# Fitting a minibinder to an excisionase family protein

The target is an excisionase family DNA binding domain-containing protein from Paenibacillaceae: MINTNQGQIIKRNMLTFTEAWEDVFEKSISKDKLYAEVRSGRIPHTKIGSKIIFRRDTLEAWFQQQENVNHRVE

The starting design is a minibinder of 91 residues: GLPPEIAALIEALIEAFREANRRELERRKREIAERFHGIMRELVRELGGSDDEVLREVRQQEQQQLQQAEDDAYNAMYEFWDAVDEVVASA

Computed backbone of the complex, before any changes:
Amino acid sequence: MINTNQGQIIKRNMLTFTEAWEDVFEKSISKDKLYAEVRSGRIPHTKIGSKIIFRRDTLEAWFQQQENVNHRVE
Amino acid sequence: GLPPEIAALIEALIEAFREANRRELERRKREIAERFHGIMRELVRELGGSDDEVLREVRQQEQQQLQQAEDDAYNAMYEFWDAVDEVVASA
């Protein structure tokens, strides 16, 4: 899909570590902090060979889940 | 758990690898920056002035290589931790 000047963009779903840091986390934390959270297992990810790989849709669902847990509605 | 002497050796190895990994990343970033600085000098000289689109494309390539170097460093640290976990699990 070619981007248009009207701004409809199809975002890639498979992201490298630095891409996720820039595109999903928007540099809100340092790369070192993101790595620590990823390695600890608190942020969903996978590896393909030696590469850390994220799925954008999984990260977005994870953010939603974290918001629900932190906003105790009961 | 691990005997205290082995745990201390593993911690020292992790710190040594972390330091070596950071040094290698800084070395790669310096090499990339120096190479692209040379490319930029030659392009400015050859174009007789500024060609903003070509120079922008070269700067984008530099940023992509710097980003790849950082990804490689974080991937290497993850792989190293996997190896440590395997050793610990087999002890």
């Amino acid at each position: 899909m070619i981007n248009t000047n009207q701004g409809q963009i199809i975002k890639r779903n498979m992201l490298t570590f630095t891409e996720a840091w820039e595109d999903v986390f928007e540099k809100s934390i340092s790369k070192d902090k993101l790595y620590a959270e990823v390695r600890s297992g608190r942020i969903p990810h996978t590896k393909i060979g030696s590469k850390i790989i994220f799925r954008r849709d999984t990260l977005e669902a994870w953010f939603q889940q974290q918001e629900n847990v932190n906003h105790r509605v009961e | 758990g691990l005997p205290p002497e082995i745990a201390a050796l593993i911690e020292a190895l992790i710190e040594a690898f972390r330091e070596a990994n950071r040094r290698e990343l800084e070395r790669r970033k310096r090499e990339i920056a120096e190479r692209f600085h040379g490319i930029m000098r030659e392009l400015v000289r050859e174009l007789g002035g500024s060609d903003d689109e070509v120079l922008r494309e070269v700067r984008q390539q530099e940023q992509q290589q710097l980003q790849q170097a950082e990804d490689d460093a974080y991937n290497a640290m993850y792989e190293f931790w996997d190896a440590v976990d395997e050793v610990v699990a087999s002890a």

The binder lays its second helix across the site. At one end, the target offers the hydroxyl groups of T16 and T18. Its F17, Y35 and I52 provide nonpolar surface in the middle, while its K31, R39, K47 and K51 bring positive charge.

All structures and outcomes here come from computation, and none is a measurement. Each step makes replacements in the baseline, the best design so far, so edited positions always belong to the binder.

## Along the binding helix

What happens with G to Q at position 49, S to H at position 50 and Y to L at position 78? The variant ranks lower, and the baseline stays. The two loop positions have no lasting target contact, but the binder's Y78 rests against the target's Y35, R39, H45, K47 and I52 and hydrogen bonds to H45. Leucine may be too small for that space, though the variant cannot be placed reliably enough to tell.

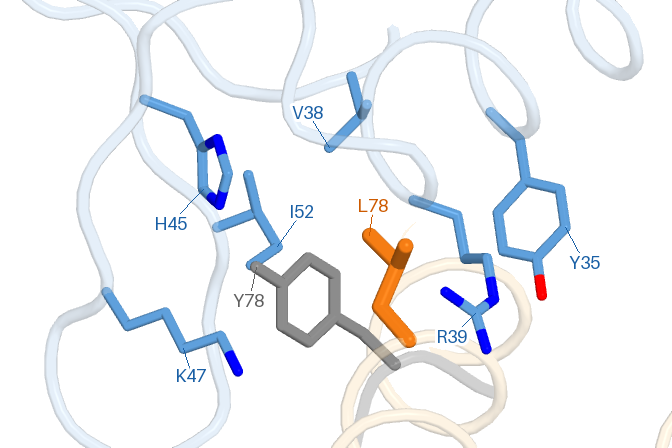
Y to L at position 78 beside target Y35, R39, H45 and I52, with the old side chain gray, the new one orange and target residues blue. The close-ups each come from a single predicted structure, whose polar contacts are dashed; the text goes by what most predictions agree on, which may be fewer bonds.

How about E to Q at position 70, D to Q at position 71 and N to L at position 75? Predicted affinity falls sharply, so the set is dropped. In the baseline, E70 forms a salt bridge with target K31, D71 hydrogen bonds to target T16 and T18, and N75 bonds to the backbone of target I52. Removing two charges and a polar amide plausibly explains why no convincing complex emerges.

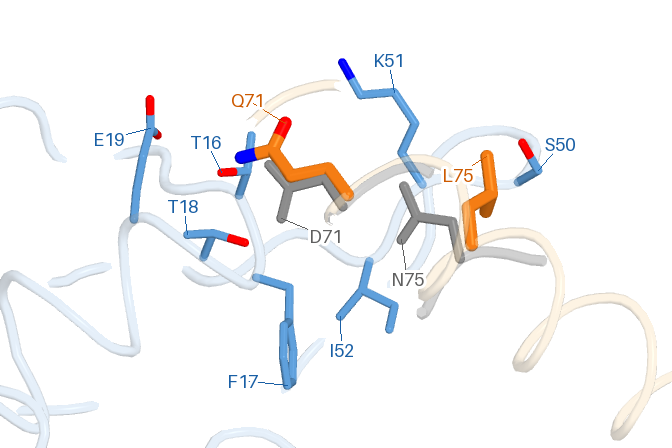
D to Q at position 71 and N to L at position 75, overlaid on the earlier pose near target T16, T18, S50 and I52.

What follows from Q to E at position 67, E to Q at position 70 and Y to H at position 78? Predicted binding is reduced, and nothing is kept. The original residues meet the target at T18, K31 and the surface around Y35, respectively. The new arrangement is uncertain, but moving the negative charge and shrinking the ring could both contribute.

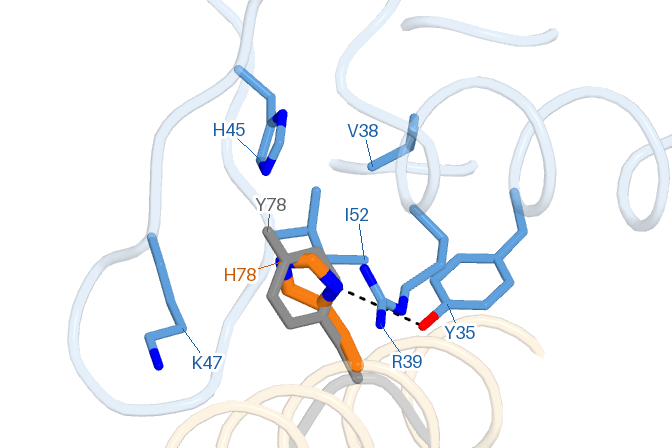
Y to H at position 78 among target Y35, R39, H45 and K47.

Where does D to E at position 52, L to T at position 66 and E to D at position 70 lead? The design ranks higher and becomes the baseline. The shorter D70 keeps the salt bridge to target K31 and now also nestles against that lysine and target T18. Positions 52 and 66 make no regular contact before or after. A closer fit at position 70 is a reasonable explanation, although the three replacements are not tested separately.

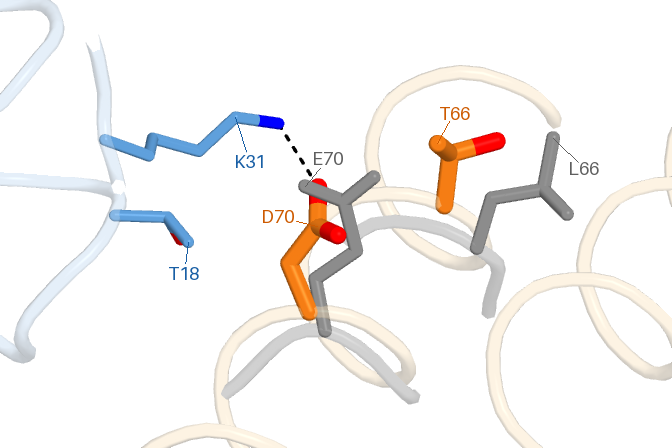
E to D at position 70 and L to T at position 66, with target T18 and K31.

## The threonine end and the surface around target R39

What is the effect of D to G at position 71, D to N at position 82 and D to E at position 85? The combination is predicted to be strongly deleterious and is discarded. Glycine has no side chain to take over the bonds from D71 to target T16 and T18, and it tends to destabilize helices. The other replacements alter acids that pair with target R39. Without a dependable model of the complex, the cause stays open.

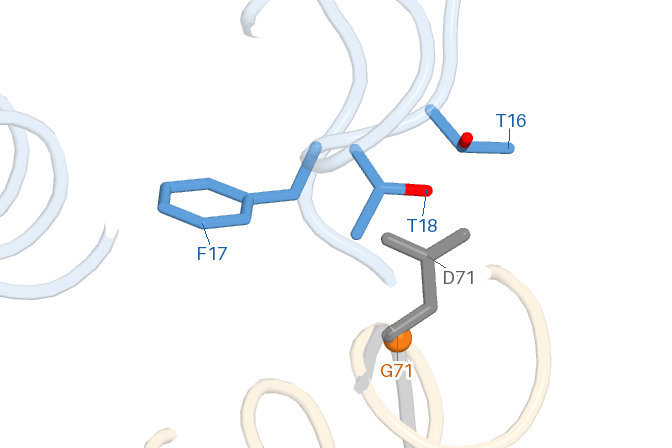
D to G at position 71, superimposed on the earlier pose beside target T16, F17 and T18.

How does the design fare with Y to W at position 78, E to D at position 79 and W to H at position 81? Predicted affinity rises substantially, and all three carry forward. The larger W78 gives up the hydrogen bond to target H45 but extends to target V38. Where E79 only leans on target S50, D79 adds a hydrogen bond to it and a salt bridge to target K47, which binder D82 relinquishes. H81 settles against target Y35 and R39, both merely grazed by W81, and hydrogen bonds to that tyrosine.

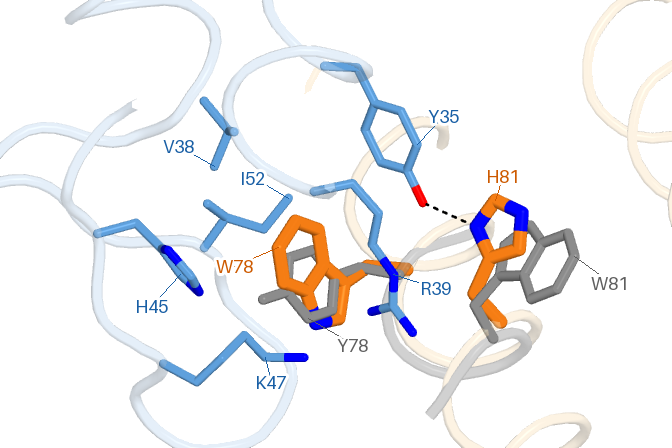
Y to W at position 78 and W to H at position 81, with target Y35, V38, R39 and H45.

What comes of W to Y at position 78, D to A at position 79 and S to A at position 90? The step is predicted to be roughly neutral, leaving the baseline in place. Y78 recovers its bond to target H45, A79 loses the polar contacts of D79, and binder D82 pairs with target K47 again. Position 90 remains outside the interface. These trades may cancel, or the retained H81 may account for much of the previous gain.

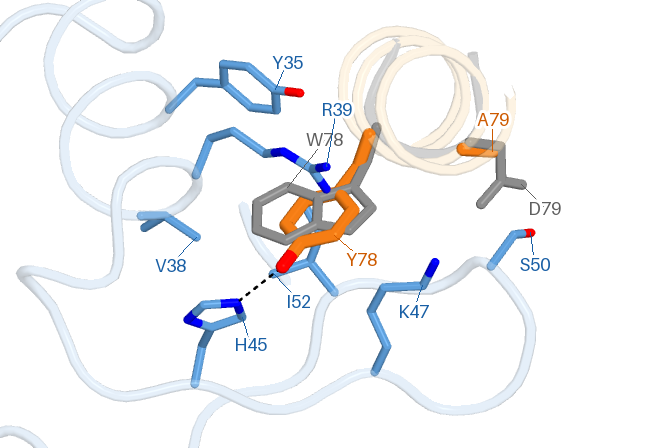
W to Y at position 78 and D to A at position 79 near target Y35, H45, K47 and S50.

## The patch around target F17 and T18

What about D to H at position 70, D to F at position 71 and Y to N at position 74? This variant ranks far lower and is set aside, with no trustworthy placement on the target. It removes the acids facing target K31 and T18. It also removes Y74, which lies against target F17, K31 and Y35 and hydrogen bonds to target D32. Asparagine is probably too short to do both jobs.

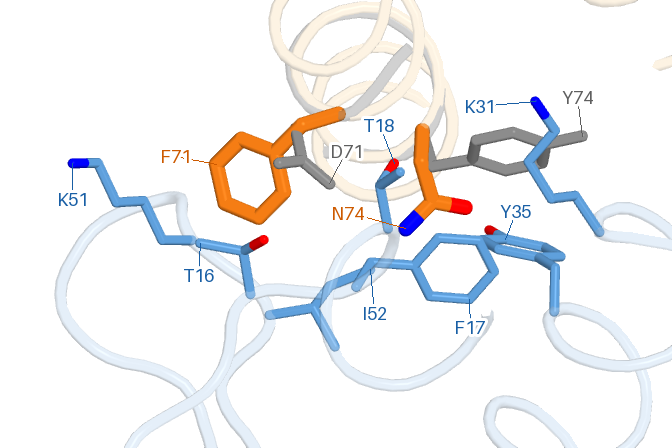
Y to N at position 74 and D to F at position 71, mapped onto the earlier pose with target F17, T18, K31 and Y35.

How do Q to N at position 67, D to P at position 71 and Y to W at position 74 compare with the baseline? Predicted affinity is much lower, so none is adopted. The baseline residues hydrogen bond to the target's E22, threonine pair and D32, respectively, and the new contacts are unresolved. Proline is a natural suspect because it disrupts helices and cannot reproduce the bonds of aspartate.

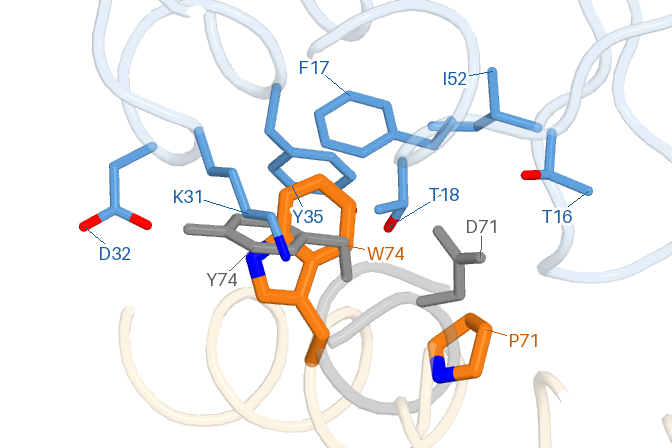
Y to W at position 74 and D to P at position 71 beside target T16, F17, T18 and D32.

What results from K to L at position 29, Q to Y at position 67 and D to S at position 85? Predicted binding is greatly reduced, and the baseline holds. Some changes look attractive: L29 removes a positive charge near target K31, and Y67 keeps the bond to target E22 while covering more surface. However, S85 loses the salt bridge to target R39, and binder D71 loses its bond to the backbone of target F17. Such losses may outweigh the added packing.

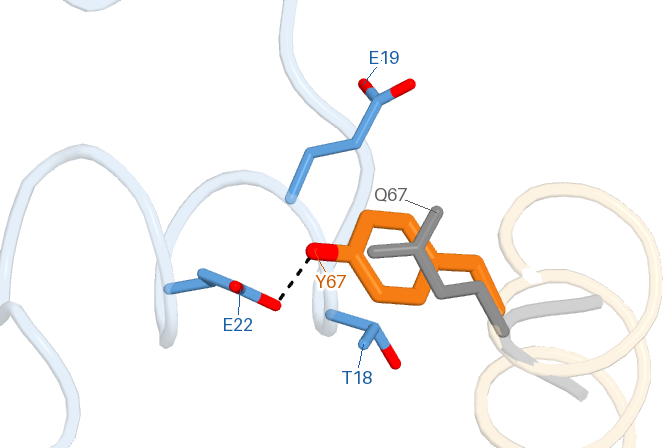
Q to Y at position 67 with target T18, E19 and E22.

And Q to A at position 67, D to L at position 71 and Y to F at position 74? Predicted affinity drops steeply, and the replacements are rejected. Each exchanges a side chain that hydrogen bonds to the target for one that cannot. The binding geometry becomes uncertain, suggesting that nonpolar surface alone does not satisfy the target's E22, T16, T18 and D32.

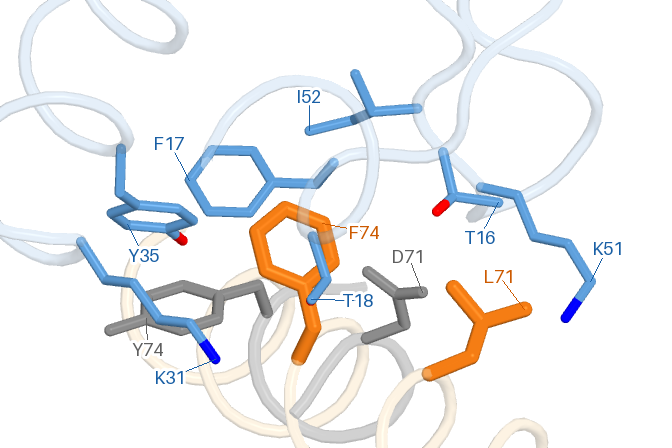
Y to F at position 74 and D to L at position 71 near target T16, F17, T18 and Y35.

## Around target Y35 and I52

What happens after D to F at position 51, V to Y at position 54 and W to F at position 78? The design ranks much lower and is not retained. F78 keeps most of the neighbors of W78 but no longer reaches target V38, while positions 51 and 54 stay off the interface. The contacts do not explain so large a fall, since Y78 also misses that valine in the neutral step.

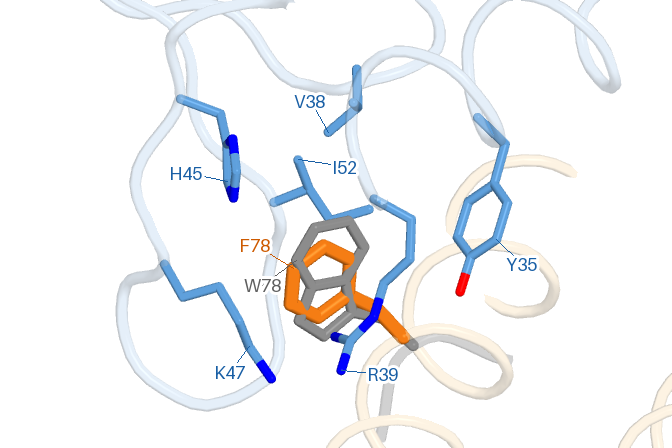
W to F at position 78 among target Y35, V38, R39 and I52.

How does the binder respond to N to E at position 75, W to F at position 78 and H to W at position 81? Predicted affinity falls, and the baseline is unchanged. E75 keeps the backbone bond to target I52 and adds a salt bridge to target K51. Meanwhile, F78 loses contact with target V38 and H45, and W81 lacks the bond from H81 to target Y35. The new charge pair seems insufficient to offset the looser fit.

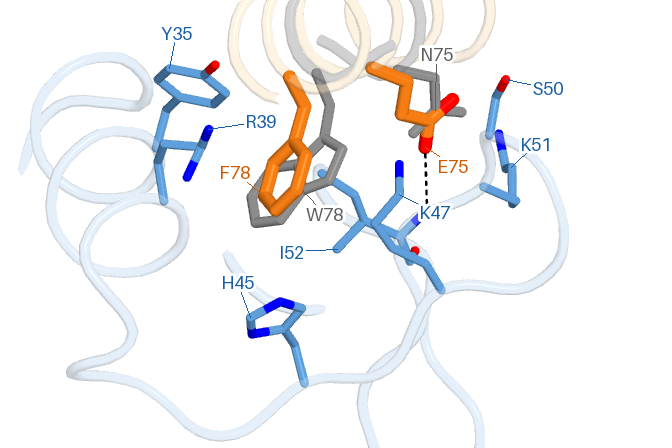
W to F at position 78 and N to E at position 75, with target Y35, H45, K51 and I52.

What do Q to N at position 67, D to N at position 71 and Y to V at position 74 bring? Together they are predicted to be deleterious and are left behind. N67 loses the hydrogen bond to target E22. N71 still bonds to target T16 and T18 but not to the backbone of target F17. V74 touches target F17 and Y35 yet misses K31 and D32, so the patch appears only partly engaged.

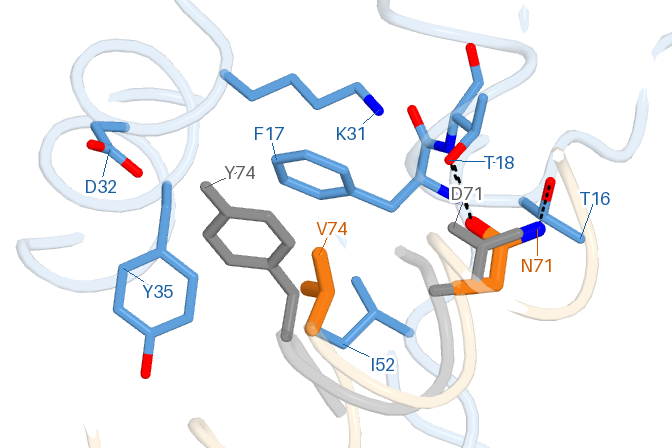
D to N at position 71 and Y to V at position 74 beside target T16, F17, T18, D32 and Y35.

Where do Q to L at position 67, Y to F at position 74 and N to F at position 75 leave the design? It ranks far below the baseline and is dropped. No clear bound arrangement is found, and the new side chains lack the polar groups that bond to target E22, D32 and the I52 backbone. Because binder D71 is still present, that aspartate alone appears unable to hold the interface together.

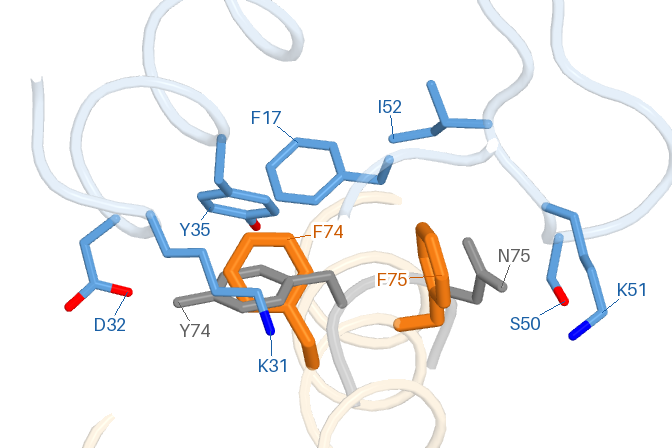
Y to F at position 74 and N to F at position 75 near target F17, D32, K51 and I52.

What is the result of N to D at position 75, M to I at position 77 and H to R at position 81? Predicted binding is reduced, so the baseline stands. D75 gains a salt bridge to target K51, but I77 lacks the backbone hydrogen bond that M77 makes to target Y35. R81 also loses the bond to that tyrosine and puts positive charge beside target R39, where repulsion is likely.

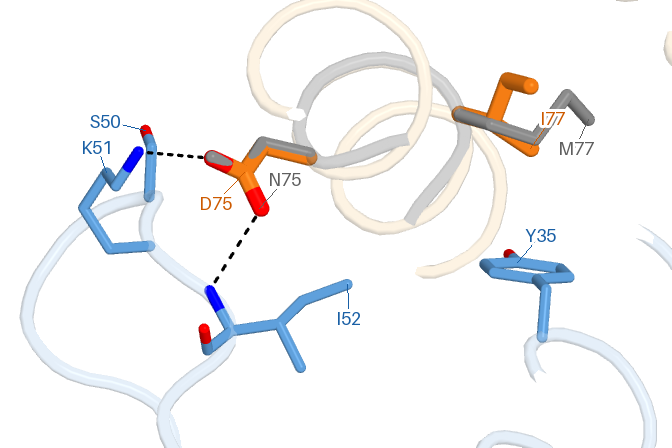
N to D at position 75 and M to I at position 77, with target Y35, S50, K51 and I52.

## The whole interface

The best design overall combines the fourth and sixth steps and ranks far higher than the start: GLPPEIAALIEALIEAFREANRRELERRKREIAERFHGIMRELVRELGGSDEEVLREVRQQEQQQTQQADDDAYNAMWDFHDAVDEVVASA

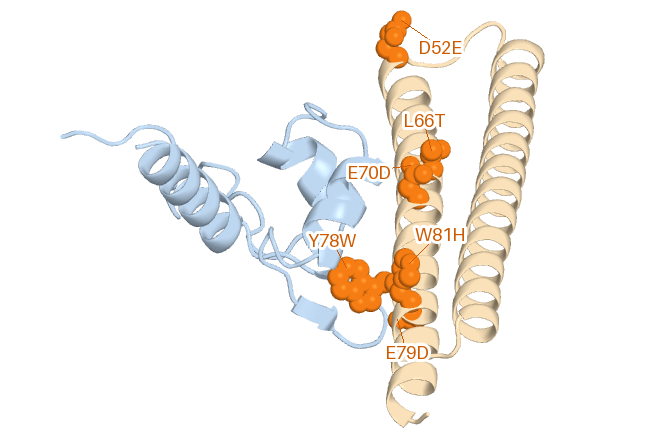
The final complex, with the target pale blue, the binder pale orange and side chains that differ from the start as orange spheres.

The predictions favor a helix that combines aromatic packing with well-placed polar groups, although grouped replacements make each individual preference an inference. At one end, binder D71 accepts hydrogen bonds from the target's threonines and nearby backbone, and Q67 bonds to target E22. In the middle, Y74 supplies both a ring and a hydroxyl, and N75 offers a small amide to the backbone of target I52. Farther along, position 78 suits tryptophan or tyrosine, and histidine at position 81 fits against target Y35 and R39. Aspartates at positions 70, 79, 82 and 85 complement the target's K31, K47 and R39, though the one at 79 appears dispensable.

The same predictions argue against purely nonpolar side chains at positions 71, 74 and 75, helix breakers at 71, side chains smaller than tyrosine at 78, and positive charge next to target R39. They favor preserving the existing hydrogen bonds and salt bridges over gaining a new contact at their expense.